The target is the type III secretion system chaperone YscW from the Vibrio harveyi group.

Target sequence: MLYGWVAFDEYIAPVSTSVDIDVCQVTTERCITVAKQTYQGVQLPVQYSFVIAPIQAGKGEMKIRAVLRSQGEIRASKEEGYIFTQGRVHKDLKLEAYNNN

Starting binder sequence: GVSSDTIGAFILEDGLILRLEKDPNDKNKVRVKIERAPVKDVDKVVKQMDKFLDELEKYPEIRDLFDRKEVLKELKKEAKEILKNN

The predicted pose of the binder on its target:
Amino acid sequence: MLYGWVAFDEYIAPVSTSVDIDVCQVTTERCITVAKQTYQGVQLPVQYSFVIAPIQAGKGEMKIRAVLRSQGEIRASKEEGYIFTQGRVHKDLKLEAYNNN
Amino acid sequence: GVSSDTIGAFILEDGLILRLEKDPNDKNKVRVKIERAPVKDVDKVVKQMDKFLDELEKYPEIRDLFDRKEVLKELKKEAKEILKNN
């Protein structure tokens, strides 16, 4: 299980927010999304969890990516790599502001 | 807050990518999309998905996200449409 919190230091009104969180399998050409969750109308921080089956992990090199949008515009994001395991993997993502930091 | 999920994606033989998506309007429906390579044989694609679903169903948290019969039905429909347009 992969789990944790997605956080951002700036306040954004929940009514206009969406947080996309995806887990992807790293390949030579790209990172192929194997699981994705979308949280709409939420206040940060938001708690997430994924159960990833071994067949979804390929060679086991993975990334987790989170994107915060407000009114359709990207405001913040974060991407971190991890190595697949069948155990518990804790990943907190502190989003970094887009275009102004 | 409403959550909408990609249930899973995987690479089949020949680089074919299958993606299962939960229908945001009906939790009992899934959408199946086929990406990358053209479909050559519907029965082969269905058989590979069937094997993939066997592995996913070992995990209750994933198994509860979809109806296996509906997934296979939607896969057959999508694969036939792609093959027809090849």

All structures and binding outcomes here are computed predictions, and none has been measured experimentally.

## Variant 1

Is the target predicted to be bound less tightly after the binder mutations T6W + A9N + E61I + I62V?

Prediction: Yes, less tightly. In the starting design, our first baseline, T6 rests against target A35 and shares a backbone hydrogen bond with target K36. A9 grazes target T33 and V34, while E61 and I62 touch target V51. The variant cannot be placed reliably, so its new contacts are unknown.

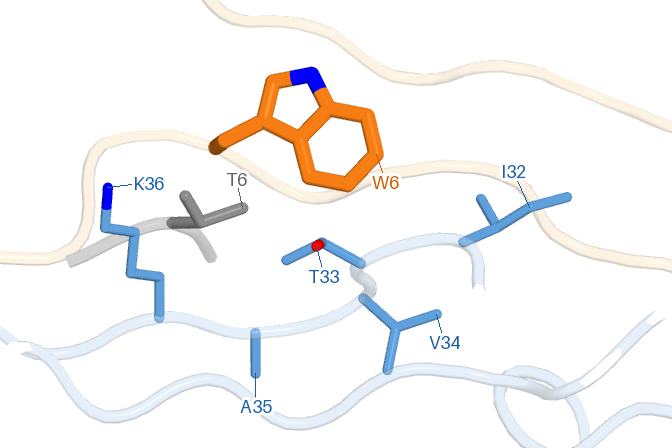
T6W near target I32 through K36, with the old side chain gray, the new one orange and target residues blue. These views use one predicted model apiece and draw its polar contacts as dashes; the text counts only contacts that most of the models share.

## Variant 2

How would F10I change the modelled interaction with the target?

Prediction: It would strengthen it greatly. F10, in the binder's first strand, has no consistent partner, whereas I10 lies against target I55. Binder D5 also gains a backbone hydrogen bond with target K36, although the salt bridge from binder E35 to target R30 is lost. A compact, branched hydrophobic side chain probably fits beside I55 better than a ring, letting the strand settle. F10I joins the baseline.

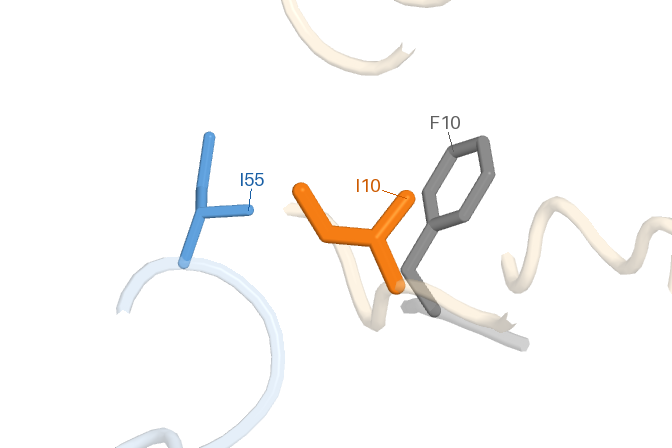
F10I beside target I55.

## Variant 3

Is the D5E + I11L variant expected to bind less or more avidly than the baseline?

Prediction: Much less avidly. E5 keeps the backbone bond to target K36 but loses D5's packing there and its hydrogen bond to target T38. I11 sits against target Q25 and I32, whereas L11 only skims Q25 and T27. Both positions loosen, and their separate costs are unclear.

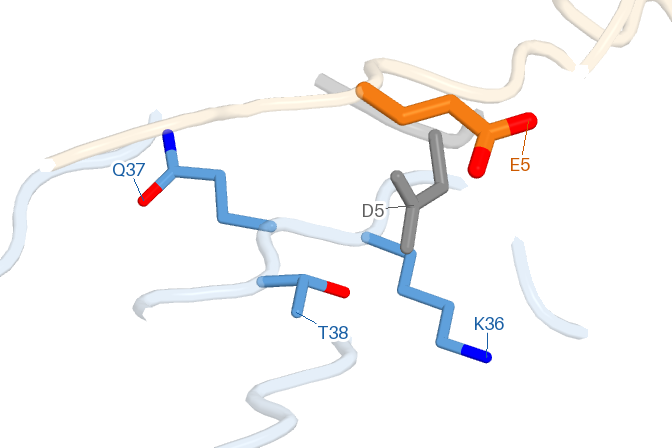
D5E beside target K36, Q37 and T38.

## Variant 4

Predict the direction in which S4N + G8W + I10N + L56V shifts affinity.

Prediction: Downward; affinity likely drops sharply. No dependable complex emerges. S4, G8 and L56 have only glancing contacts in the baseline, but I10 provides a hydrophobic partner for target I55. Making it polar could be costly, as could forcing tryptophan into the glycine's place near target V34 and Q56.

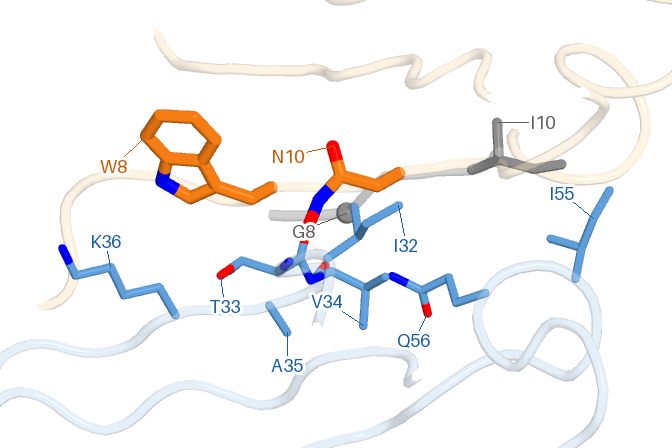
G8W and I10N near target I32 through K36, I55 and Q56.

## Variant 5

Is the I10T + I11Y variant a stronger or weaker predicted binder than the baseline?

Prediction: Weaker. T10 trades packing against target I55 for a hydrogen bond to its backbone, while Y11 retains target Q25 and I32. Binder A9 and F52 lose their contacts with target Q56. The polar bond may be a poor substitute for hydrophobic contact, though the larger ring at 11 could also be responsible.

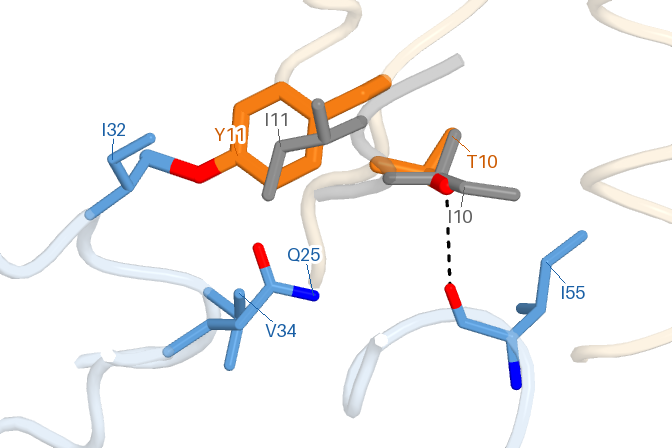
I11Y and I10T with target Q25, I32, V34 and I55.

## Variant 6

Is modelled complex formation favoured or disfavoured by D5E?

Prediction: Disfavoured. E5 keeps the backbone bond and packing with target K36 and escapes the like charge of target D20, but it now leans on target T38 without hydrogen bonding to it. That bond may matter in this setting. The drop is smaller than in variant 3, suggesting that I11L adds to the damage there.

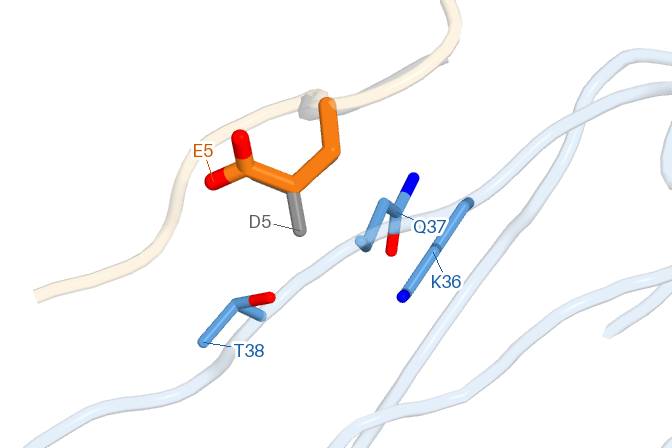
D5E with target K36, Q37 and T38.

## Variant 7

Will the target be bound less tightly in the model after I17V + Y59N?

Prediction: Yes, far less tightly. In the baseline, I17 in the second strand meets target I32, and the loop residue Y59 covers target V51, A53 and P54. The variant has no trustworthy placement. Both mutations remove nonpolar surface, and asparagine seems a poor replacement for a ring spanning that patch, but neither is tested alone.

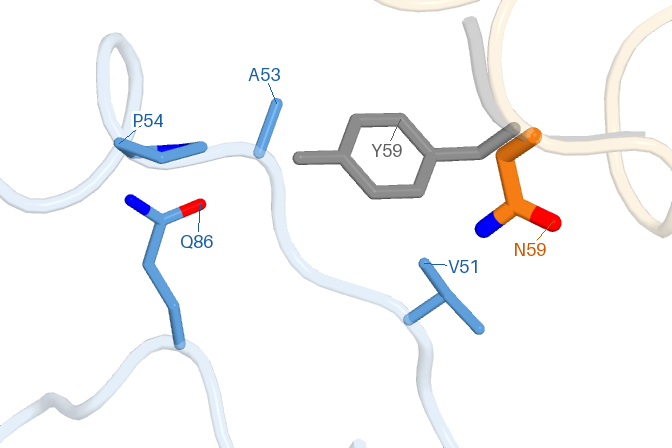
Y59N near target V51, A53, P54 and Q86, with the variant laid onto the earlier design's pose.

## Variant 8

How would I10E + I11L + F52L + I62S change the predicted interaction?

Prediction: It would weaken it. E10 still touches target I55 and S62 still touches target V51, but both put polar groups against hydrophobic side chains. L11 keeps target I32 and loses Q25, while L52 keeps target Q56 and loses I55. Binder E55 also leaves I55. Poorer coverage of these nonpolar residues is a plausible cause.

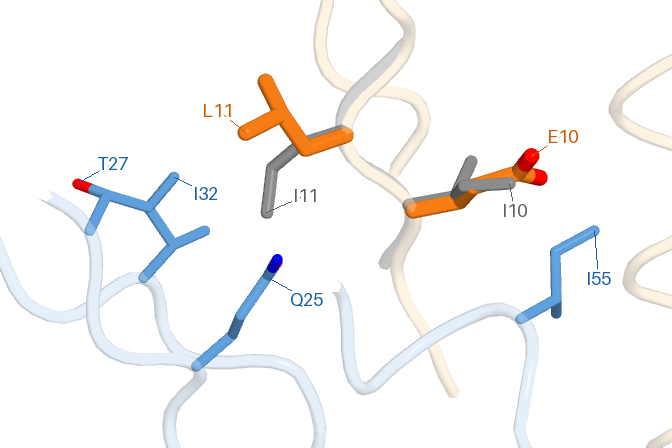
I11L and I10E with target Q25, T27, I32 and I55.

## Variant 9

Does the I62Y variant bind less or more avidly than the baseline in the model?

Prediction: Less avidly. Like I62, in the second helix, Y62 rests against target V51, and it adds a hydrogen bond to that residue's backbone. The contacts do not explain the decline, but they show that an extra hydrogen bond need not improve a design.

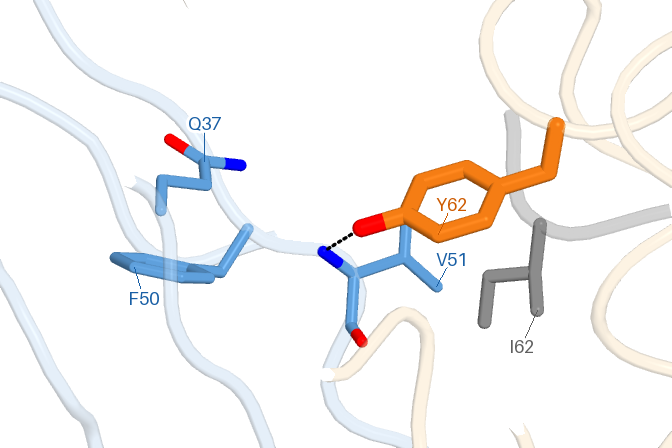
I62Y near target Q37, F50 and V51.

## Variant 10

Predict which way S3T shifts affinity for the target.

Prediction: Neither direction; affinity is likely about unchanged. Serine and threonine make the same backbone hydrogen bond with target T38. Because that bond uses main-chain atoms, the added methyl group probably matters little. The baseline keeps S3.

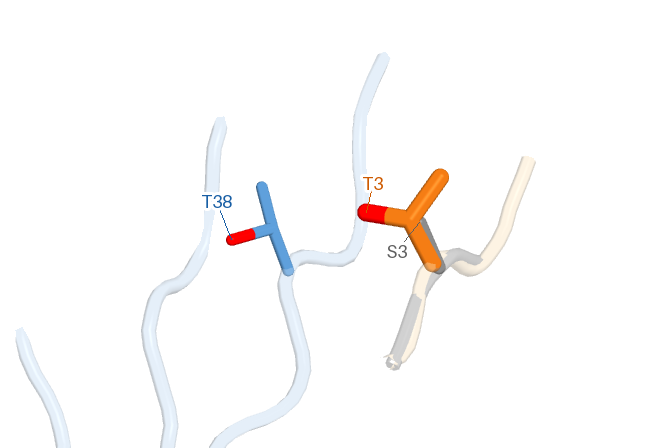
S3T beside target T38.

## Variant 11

Is D5Q + R19Q expected to be a stronger or weaker binder than the baseline?

Prediction: Much weaker. Q5 gives up D5's bonds to target K36 and T38 and touches Q37 instead. Q19 loses R19's hydrogen bond to the backbone of target T33. Target T38 now pairs with binder S4 in place of S3, and binder G1 releases target Q40. The first strand appears to slip out of register, though either mutation could contribute.

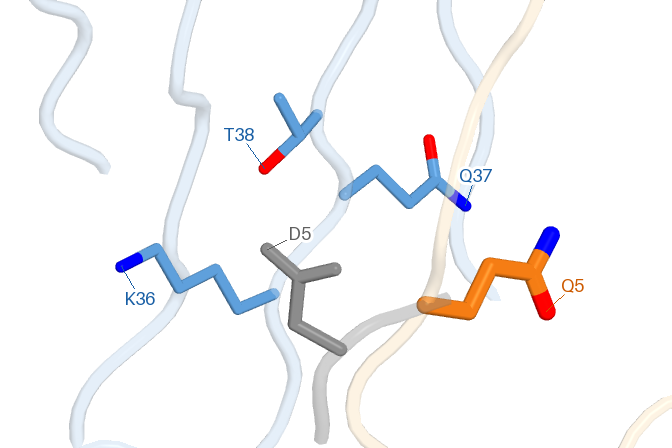
D5Q with target K36, Q37 and T38.

## Variant 12

Is complex formation predicted to be favoured or disfavoured by T6W + R19H?

Prediction: Disfavoured. T6 nestles against target A35 and K36 and bonds to the K36 backbone, whereas W6 makes only faint contacts. H19 loses the bond to target T33, and binder D5 loses its bond to target T38. Binder I7 gains a backbone bond with target A35. Tryptophan may distort the strand pairing, and histidine may lack arginine's reach.

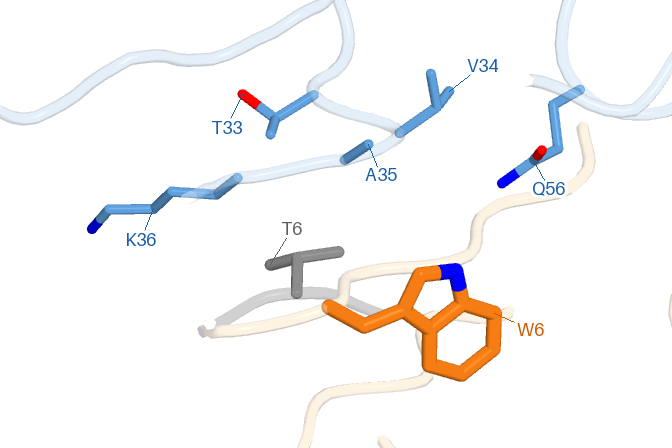
T6W near target T33 through K36 and Q56.

## Variant 13

Should we expect the target to be bound less tightly after I11V + R19Y + E55D + Y59A?

Prediction: Yes, far less tightly. The binder's position becomes too uncertain to interpret. The original residues touch target Q25 and I32 (I11), T33 (R19), I55 (E55), and V51, A53 and P54 (Y59). Shrinking side chains across the interface while replacing the arginine probably removes too much support at once.

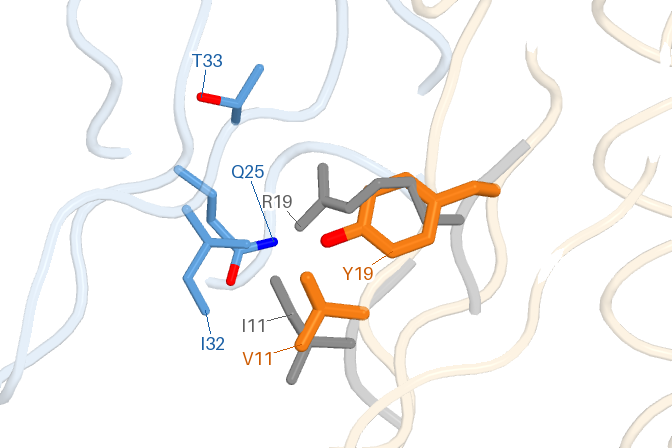
I11V and R19Y with target Q25, I32 and T33.

## Variant 14

How would I11V + R36Y change the computed interaction?

Prediction: It would weaken it. V11 still meets target Q25 and I32, and the loop residue Y36 touches target R30 without R36's charge repulsion. Farther away, binder Y59 loses target A53 and binder E61 loses target V51. Those losses may matter, but the contacts at the mutated positions offer no clear explanation.

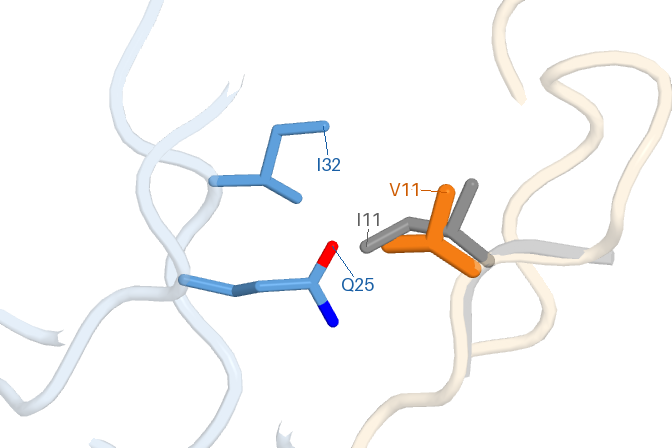
I11V beside target Q25 and I32.

## Variant 15

Is S3T + S4H + D5E + R36N predicted to bind less or more avidly than the baseline?

Prediction: More avidly. H4 lies against target Q37, which S4 only brushes, and binder V2 joins it there. N36 removes the positive charge next to target R30. T3 and E5 preserve the backbone bonds to target T38 and K36, although E5 lacks D5's side-chain bond to T38. Since S3T alone is neutral and D5E alone is unfavourable, S4H, R36N or the combination probably supplies the gain. All four enter the baseline.

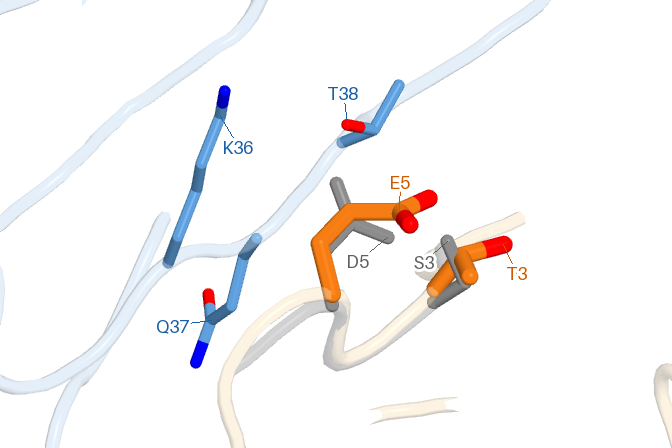
D5E and S3T with target K36, Q37 and T38.

## Variant 16

Predict the direction in which G1T + I7Y + I11N + N36D moves affinity.

Prediction: Downward; affinity likely drops steeply. T1 keeps the backbone bond to target Q40, Y7 remains marginal, and D36 gains a salt bridge with target R30. However, N11 loses target Q25 and sets a polar amide against target I32, while binder T6 loses its packing with target K36. The mismatch at 11 is one possible cause, and the salt bridge does not rescue the combination.

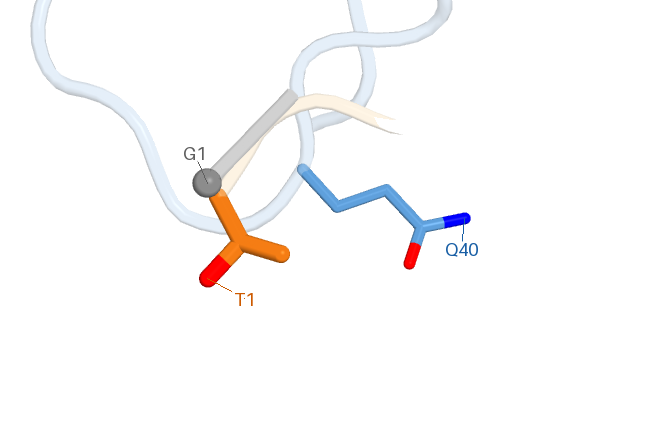
G1T beside target Q40.

## Variant 17

Does I11F give a stronger or weaker predicted binder than the baseline?

Prediction: Much weaker. F11 keeps target Q25 and I32, reaches V34 and Q56, and adds a backbone hydrogen bond with target I55. Meanwhile, binder I10 loses target Q56 and binder E61 loses target V51. The added contacts give no hint of so large a drop. The ring may push the strand into a less suitable position, which would also fit the result with I11Y.

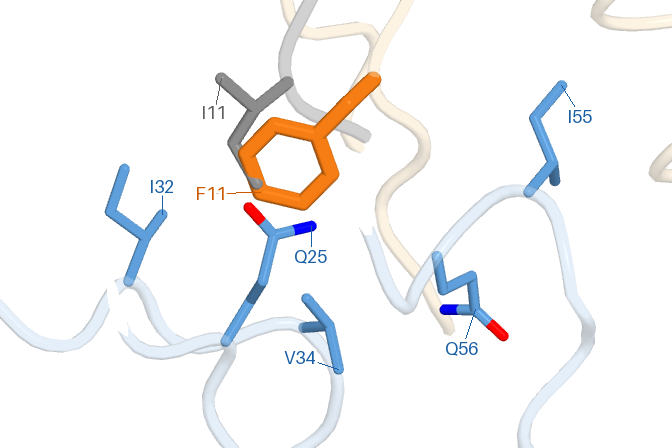
I11F among target Q25, I32, V34, I55 and Q56.

## Variant 18

Is computed complex formation favoured or disfavoured by G8A + I11L?

Prediction: Favoured. A8, like G8, only grazes target V34 and Q56, and L11 keeps target I32 while losing Q25. Binder E5 gains a salt bridge with target K36 and a hydrogen bond to T38, despite nearing target D20. Alanine may steady the strand by restricting its flexibility. Neither mutation is isolated, and I11L appears in earlier weaker variants, so its effect may depend on its neighbours. Both are carried forward.

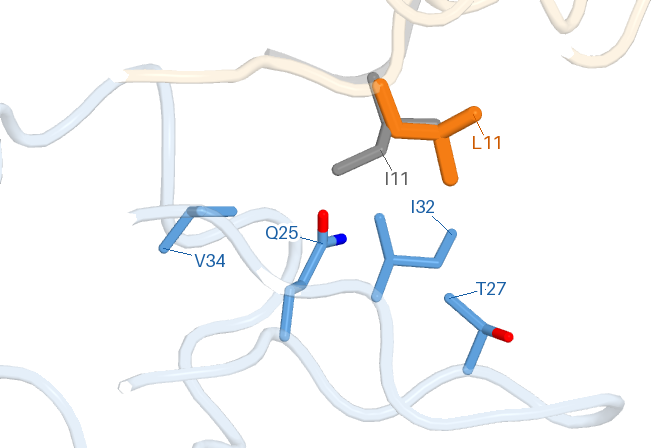
I11L near target Q25, T27, I32 and V34.

## What the predictions favour

Variant 18 is the best design overall, carrying S3T + S4H + D5E + G8A + F10I + I11L + R36N. It has a confidently modelled interface and is predicted to bind far better than the starting design.

Final binder sequence: GVTHETIAAILLEDGLILRLEKDPNDKNKVRVKIENAPVKDVDKVVKQMDKFLDELEKYPEIRDLFDRKEVLKELKKEAKEILKNN

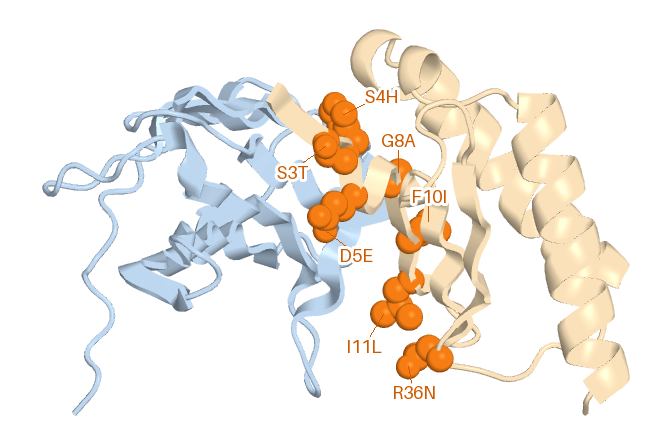
The final complex, with the target pale blue, the binder pale orange and side chains that differ from the start as orange spheres.

The predictions favour a first strand held in register along the target, with binder positions 1, 3, 5, 6 and 9 making backbone bonds to target Q40, T38, K36 and V34. Serine or threonine serves at 3, and the best design has histidine at 4 against target Q37 and small residues at 6, 8 and 9. An acidic residue at 5 suits target K36 and T38, with the choice between aspartate and glutamate depending on context.

They also favour moderately sized aliphatic side chains at 10 and 11. Isoleucine at 10, facing target I55, is the clearest single gain, and isoleucine or leucine at 11 joins binder I17 against target I32. Binder F52, Y59 and I62 cover the largely nonpolar patch from target V51 to Q56, and R19 reaches the backbone of target T33. Neutral N36 hydrogen bonds to target R30, though its benefit is never isolated.

Aromatic rings at 10, 11 and 62 are predicted to be unfavourable, even when they add contacts. Tryptophan at 6 or 8, polar residues at 10 or 11, and replacements of R19 or Y59 are also worth avoiding, with less certainty because they appear only alongside other mutations.